# Shaping a nanobody against a bacterial arylesterase

The target was an arylesterase from Pseudomonadota.

Target sequence: MFLKTSDAELLVTSYGDSPRTIVAHGGWVGSGELWAAPFERLSQSWRTVTYDHRGTGATRHSAPAITFDLLVGDLFRVLDALNIDTCVLAAESMGAMVALEAALRHPERFTGLVIVGGRYSGARTPARDRLVAGCRADFRATMEAFVNACTPEADCEAERAWGKLIVNRSNAVEAVQLMECVDGVDLESRLASITLPTLVLHGRQDVIAPLASSERLVELVAGSKLVVAEDAGHVPTVTRPNWVASEINAFFATPA

Starting nanobody, numbered sequentially along the chain: DVQLVESGGGVVQPGGSLRLSCVASGYLSDFLIVGWYRQAPGKEREKVAHIYFFGDIDYADSAKGRFTISRDESKNTVYLQMNSLRPEDTAAYYCRALTFLTFRTYWGQGTLVTVSS

Modelled complex:
Amino acid sequence: MFLKTSDAELLVTSYGDSPRTIVAHGGWVGSGELWAAPFERLSQSWRTVTYDHRGTGATRHSAPAITFDLLVGDLFRVLDALNIDTCVLAAESMGAMVALEAALRHPERFTGLVIVGGRYSGARTPARDRLVAGCRADFRATMEAFVNACTPEADCEAERAWGKLIVNRSNAVEAVQLMECVDGVDLESRLASITLPTLVLHGRQDVIAPLASSERLVELVAGSKLVVAEDAGHVPTVTRPNWVASEINAFFATPA
Amino acid sequence: DVQLVESGGGVVQPGGSLRLSCVASGYLSDFLIVGWYRQAPGKEREKVAHIYFFGDIDYADSAKGRFTISRDESKNTVYLQMNSLRPEDTAAYYCRALTFLTFRTYWGQGTLVTVSS
């Protein structure tokens, strides 16, 4: 369905009729489709919700720029429109910053968190500036290189090709805005105040976000659990969907 | 094509310090990962430290608390400050870079570190 807000039409996809709900935010330019495969598996025992955030997938918007506050606000607009009082919130990569900020602002709206290959600091670096410049110069070539880096697994050619389709639904202007909107965001000093049950999933072969970042997250968030896939890269939601779904079911086996 | 040139190796007593340098022929911002590996005689090459694309740093357990990786982007140089050196740190130390656009790994020629009394 398309959820209309004052300045956006958000594509929202939901399956399952369970009383317990899991909601996912995508990554940088990765839409709700990043979660399609694991959520297909979870829909047997969960109400699953994904949506395309601004600048991704089929979502349209008229904001002059994509801001971090708009991304966080849209999450709550989706929850409210679907009458979701509480849910488990899942996010991947840069989307982890949106999910963690949402949990910091309104912890009462969530019963748990799932963070996959996440980052929680938006420090600006020369490498980030080169990525932005690459998107402006040749968006498709830059996205292909980025997906290749995200998917080092030898056995995932079909998944890699699908990942390229997902990111190419974005464009240079909006991909740059999405990267820039987290400049200066720093969640690290606030993470210790999160008390939600938190599952952290990370691929050992991740060349985008190091495992040390997930180790740091679980050091700061009491009661969190890190599970590592030895044969996965940055996007196990795409390349190891059975593993992702299984770990989510295991961690949340007893409803809160 | 990327060239990586290491320097700063040598012979040092246990407890001593060395600083290794790796000068890259391109920009450090072109790399997904840049860092250091080592290979002791008769052993496999192993990670020591990495700096990732977005600035995150990762250390092997054997290096934590003793080694510090850093970079100077104006000189296209990556450093490894090695403190409290032990005989088991004796190895050839290699600079490694993984490029973003071509997803290719490049290695330096290595610099030898010997920790002995």

All structures and changes in binding described here were computed, not measured.

## The CDR2 loop

Trial 1 made the substitution F53Y in the binder's CDR2, and predicted binding was much weaker. F53 had rested against the target's A127 and L131, whereas the tyrosine variant could not be placed with confidence. Tyrosine adds only a hydroxyl, so this nonpolar patch probably had no room or hydrogen-bond partner for it. The starting sequence remained the working design.

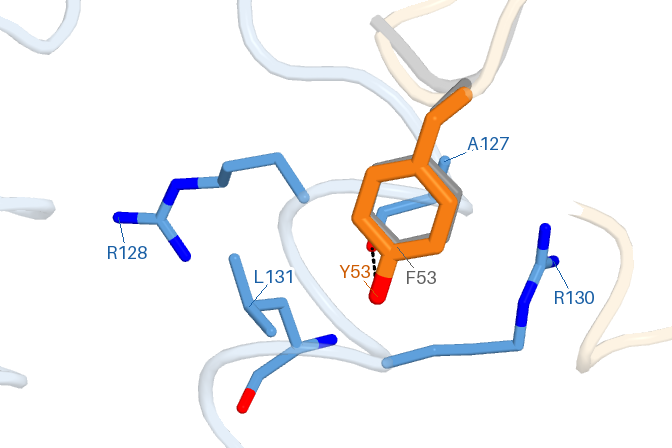
F53Y beside target residues A127, R128, R130 and L131, with the old side chain gray, the new one orange and the target's residues blue. Only one of the repeated predictions is pictured each time, with dashes for its possible hydrogen bonds; the text goes by what most predictions agree on, which may be fewer bonds.

Trial 2 paired S29D in CDR1 with F54I in CDR2, which was predicted to weaken binding greatly. S29 had touched the target's P126 and R130, while F54 had nestled among its R119, R128, L131, M179 and I208. No reliable pose emerged. Isoleucine may have filled that pocket poorly, but the effects of the two substitutions could not be separated.

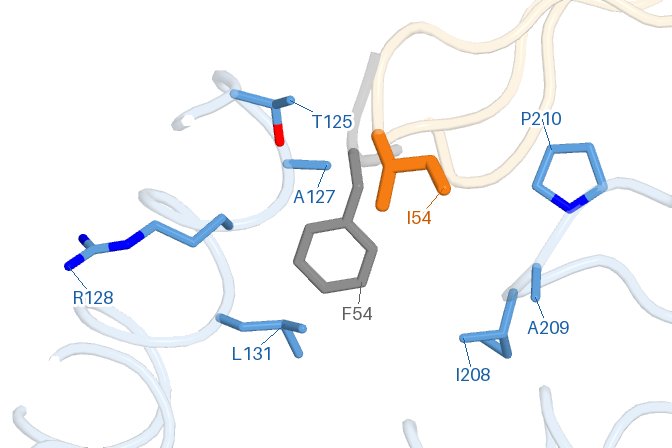
F54I among target residues R128, L131, I208 and their neighbours.

In trial 3, F54E alone was expected to hurt badly. The glutamate lay against the target's T125, outside the pocket, and the binder shifted. New hydrogen bonds formed to the target's R130 and the backbone of D206, but the binder's S29 and L32 lost their packing. Although the pocket's arginines might seem to invite an acid, their hydrocarbon stems and nonpolar neighbours apparently suited a ring better.

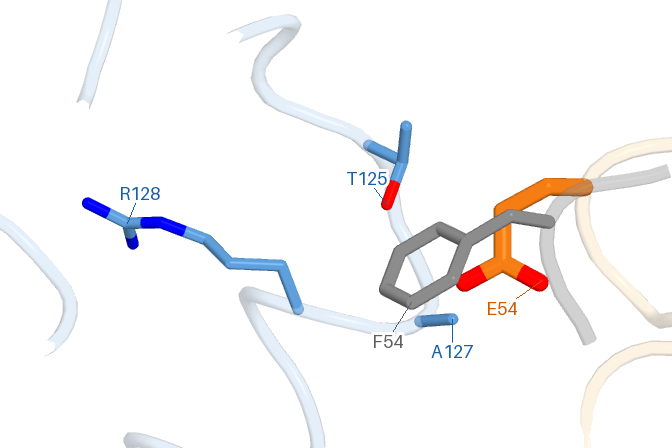
F54E near target residues T125, A127 and R128, with the old binder laid onto the new pose.

Trial 4 tried D58Y, farther along CDR2, and left the nanobody far less likely to bind, by the model. D58 had only grazed the target's P210 and A212, yet the variant had no dependable pose. Such light contacts did not explain so large an effect.

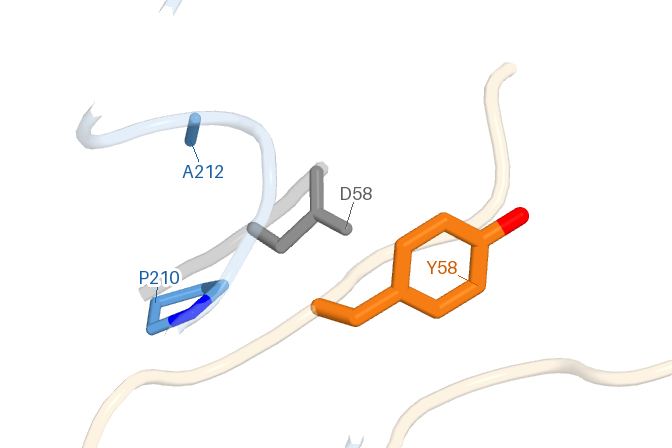
D58Y next to target residues P210 and A212.

With F54T in trial 5, predicted binding was much weaker. The model found no convincing placement for the binder. Threonine is short and partly polar, and it probably could not span the pocket from the target's L131 to M179 and I208 as phenylalanine had.

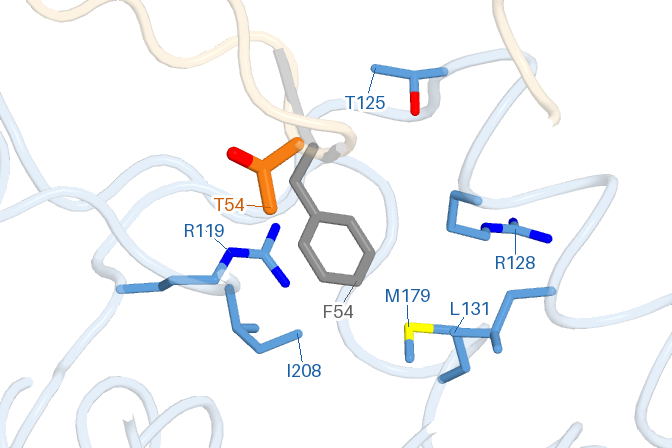
F54T with target residues R119, R128, L131, M179 and I208, the variant laid onto the earlier design's pose.

Trial 6 introduced G55R, which was predicted to weaken binding sharply. The glycine had just brushed the target's T125, and with arginine the pose became uncertain. Glycine permits turns that other residues strain to make, so the loop may have been distorted. A positive charge near this arginine-rich surface could have added to the cost.

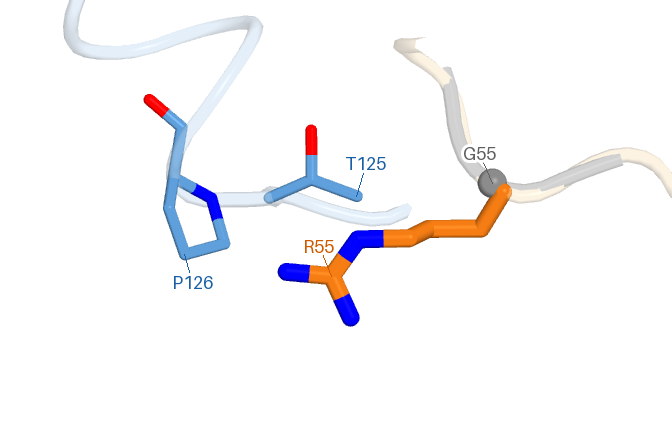
G55R by target residues T125 and P126, the variant laid onto the earlier design's pose.

Trial 7 put G55Y at the same position and was expected to hurt, though less severely. The ring lay against the target's T125 and P126, making more contact than glycine had. As with arginine, losing glycine's backbone freedom may have outweighed anything a side chain offered.

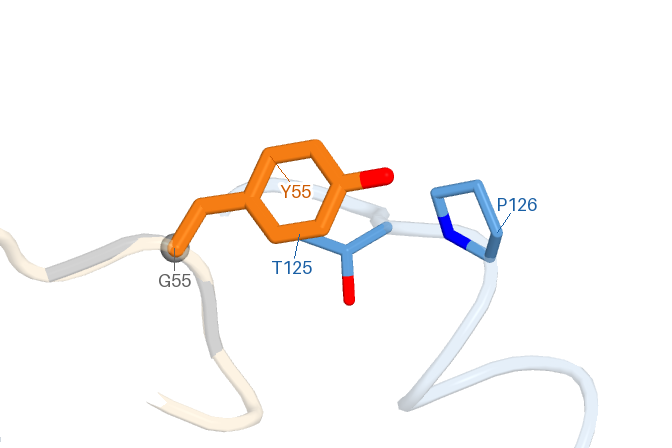
G55Y with target residues T125 and P126.

## CDR1 and the target's R130

In trial 8, S29W in CDR1 made the nanobody less likely to bind, by the model. Serine had fitted against both P126 and R130 of the target, while tryptophan kept only R130. The large ring seemingly could not sit as close to the start of that helix.

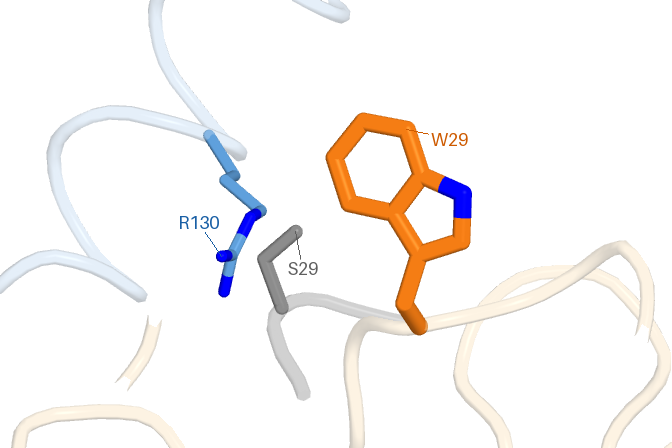
S29W beside target residue R130, with the old binder laid onto the new pose.

Trial 9 combined Y27L and D30E in CDR1, and predicted binding was weaker. Position 27 skimmed the target's R130 both before and after. D30, however, had formed a salt bridge with R130, and E30 merely leaned on it. Glutamate's extra carbon may have put the charge out of position, though a cost from Y27L could not be excluded.

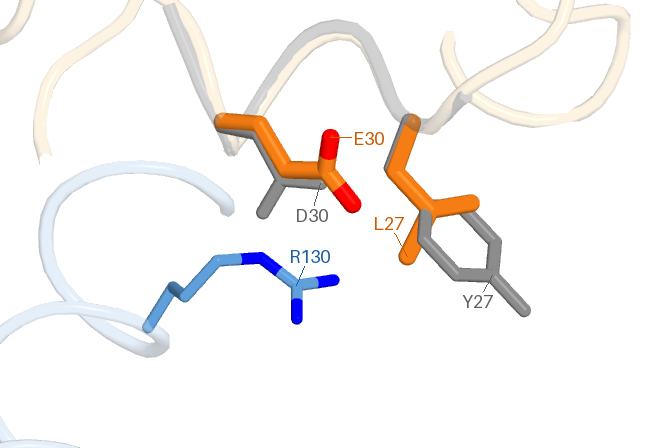
D30E and Y27L around target residue R130.

## CDR3 and the rim of the interface

Trial 10 placed L101R in CDR3 and was predicted to strengthen binding. Leucine had hardly reached the target's A145, whereas arginine lay against T142 and hydrogen-bonded to it. A long side chain with a polar tip plausibly made better use of this peripheral position. L101R entered the working design.

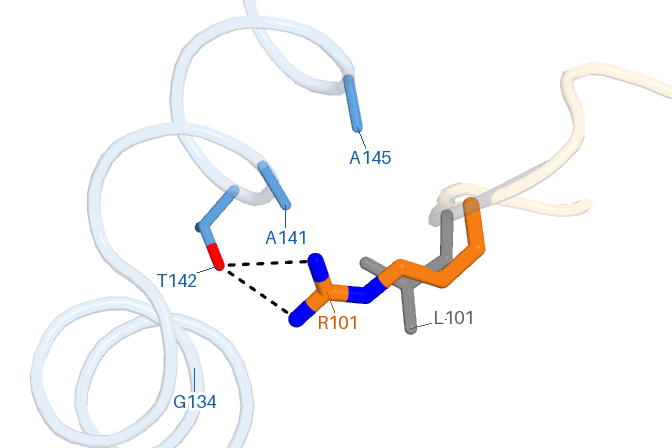
L101R with target residues G134, A141, T142 and A145.

Trial 11 made D58N in CDR2, and predicted binding was much weaker. In the working design D58 now sat against the target's A212, which asparagine only grazed. Elsewhere, the binder's Y52 lost contact with the target's V207, while R101 lost its hydrogen bond to the target's T142 and came near the like-charged R130. Since tyrosine had also fared poorly here, aspartate's charge may have helped hold the arrangement together.

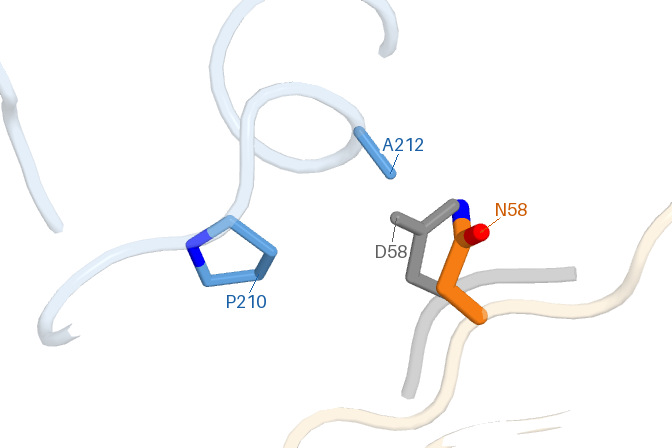
D58N near target residues P210 and A212.

F103G in CDR3, the substitution in trial 12, was expected to hurt greatly. The ring had covered the target's A149 and P152, and without it no trustworthy pose was found. Glycine offered no side chain to cover that surface and may also have loosened the loop.

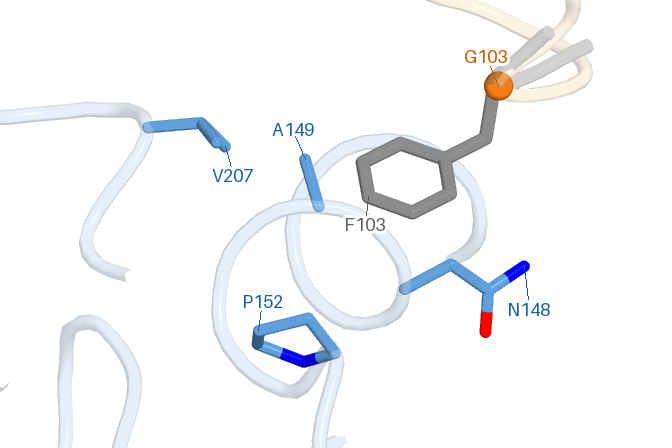
F103G opposite target residues N148, A149, P152 and V207.

Trial 13 brought S29N into CDR1 and left the nanobody far less likely to bind, by the model. In the working design, serine touched the target's P126, A127 and R130. Asparagine retained only R130, and the hydrogen bond from the binder's R101 to the target's T142 disappeared too. Together with S29W, this suggested a spot suited to a small residue, although size alone did not explain why asparagine cost more.

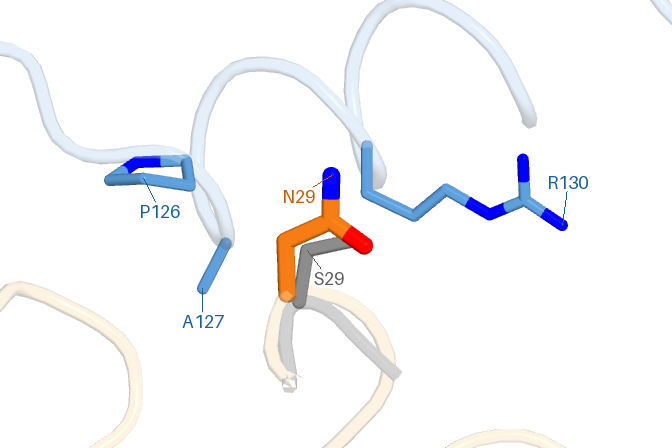
S29N against target residues P126, A127 and R130.

## CDR2 and CDR3 along the target's helices

Trial 14 joined F53L in CDR2 with T99S in CDR3, and predicted binding was stronger. L53 kept the contact with the target's A127, gave up L131 and made a hydrogen bond from its backbone to T125. The binder's D56 gained a hydrogen bond to the target's S213, while F54 lost touch with L131. Position 99 made no lasting contact in either form. The smaller leucine may have let CDR2 settle differently, but this trial alone could not assign the credit. Both substitutions were carried forward.

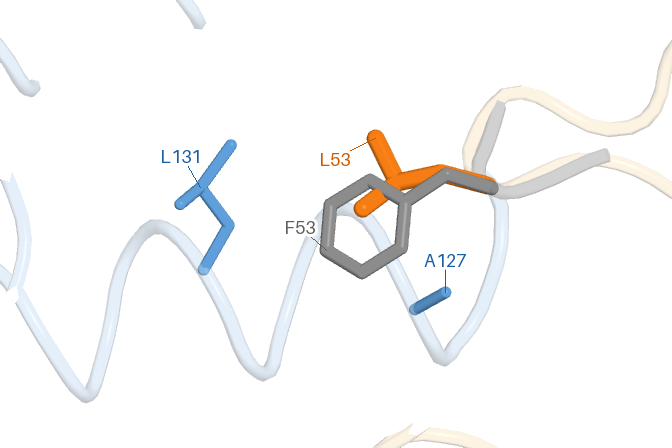
F53L beside target residues A127 and L131.

In trial 15, G55Y and D56G together were predicted to weaken binding greatly. G55 had lightly touched the target's T125, and D56 had rested on P210 while bonding to S213. The variant could not be positioned reliably. G55Y had already been unfavorable alone, and removing the aspartate probably compounded the problem.

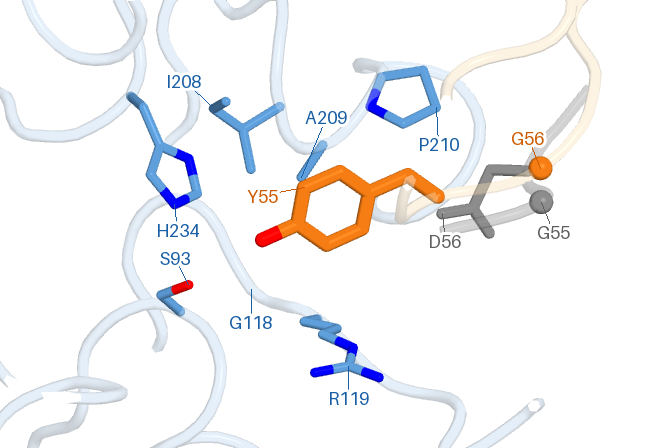
G55Y and D56G near target residues R119, I208, A209, P210 and H234, the variant laid onto the earlier design's pose.

Trial 16 applied L53F while retaining S99, a reversal that was expected to hurt. Phenylalanine regained the target's L131 and kept the backbone hydrogen bond to T125, but the bond between the binder's D56 and the target's S213 was lost. This isolated leucine as the preferred residue in this background. Because the T125 bond was present either way, the advantage more likely lay in how the rest of the loop sat.

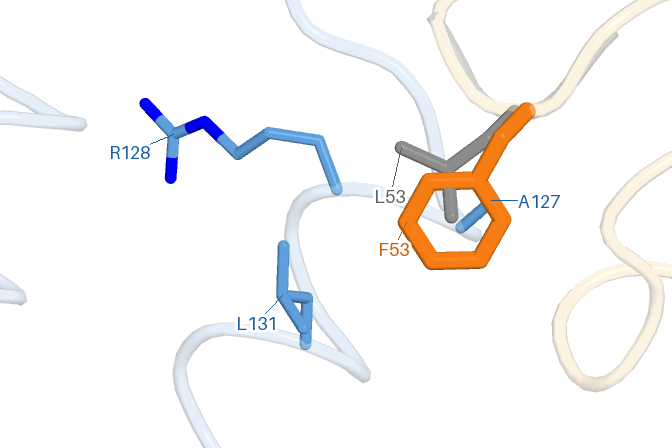
L53F with target residues A127, R128 and L131.

Trial 17 made F103Q in CDR3 and left the nanobody more likely to bind, by the model. Phenylalanine had been lying on the target's A149, P152 and V207. Glutamine kept A149, added N148 and hydrogen-bonded to the backbone of A145, while the binder's F54 recovered its contact with the target's L131. Read alongside F103G, this suggested that the position needed a side chain that could reach the helix, though not necessarily a ring. F103Q joined the working design.

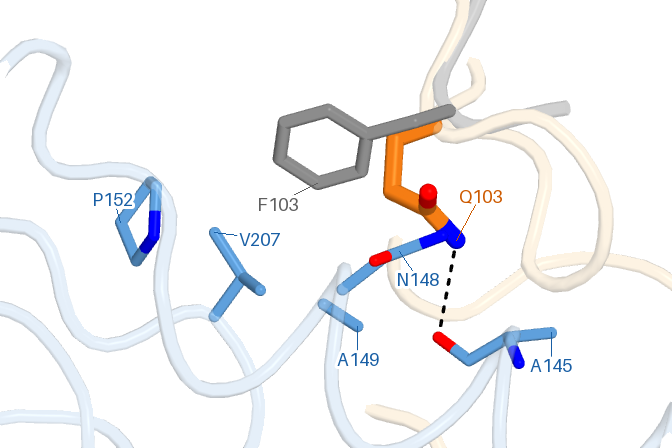
F103Q among target residues A145, N148, A149, P152 and V207.

## What this target wants from a binder

The best design overall carried F53L, T99S, L101R and F103Q. Its predicted binding was much stronger than that of the starting nanobody, and its interface was modelled with confidence.

Final sequence: DVQLVESGGGVVQPGGSLRLSCVASGYLSDFLIVGWYRQAPGKEREKVAHIYLFGDIDYADSAKGRFTISRDESKNTVYLQMNSLRPEDTAAYYCRALSFRTQRTYWGQGTLVTVSS

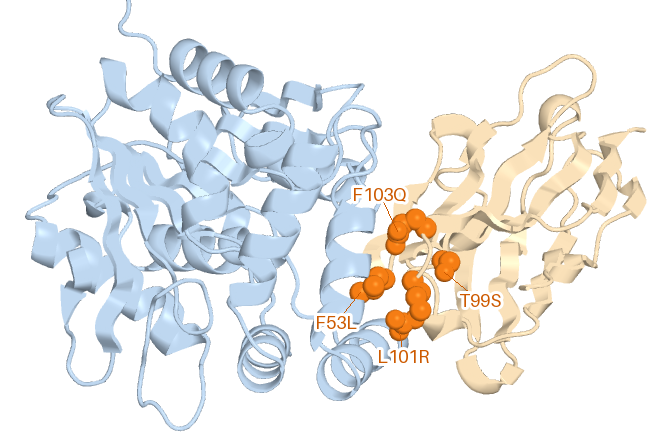
The whole final complex, with the target pale blue, the binder pale orange and the side chains that differ from the start as orange spheres.

The predictions favored a largely nonpolar core. The binder's F54 filled the pocket formed by the target's R119, R128, L131, M179 and I208, and every variant lacking it did far worse. Beside it, leucine suited position 53 better than either aromatic residue. The binder's F100 covered the target's L131, T142, A145 and F146, and its I33, Y52 and L98 gathered on the target's V207, although these positions were never varied.

Around that core, the predictions favored a small serine at binder position 29, glycine at 55 and aspartate at 58. Aspartates at 30, salt-bridged to the target's R130, and at 56 also looked worth keeping, though each was changed only in a pair. In CDR3, long polar side chains were preferred: glutamine at 103, reaching the target's backbone, and arginine at 101, even though its bond to T142 was not among the final design's contacts.

The predictions argued against shrinking or charging F54, adding a hydroxyl to the ring at 53, enlarging 29 or 55, removing the charge at 58 and stripping the side chain from 103.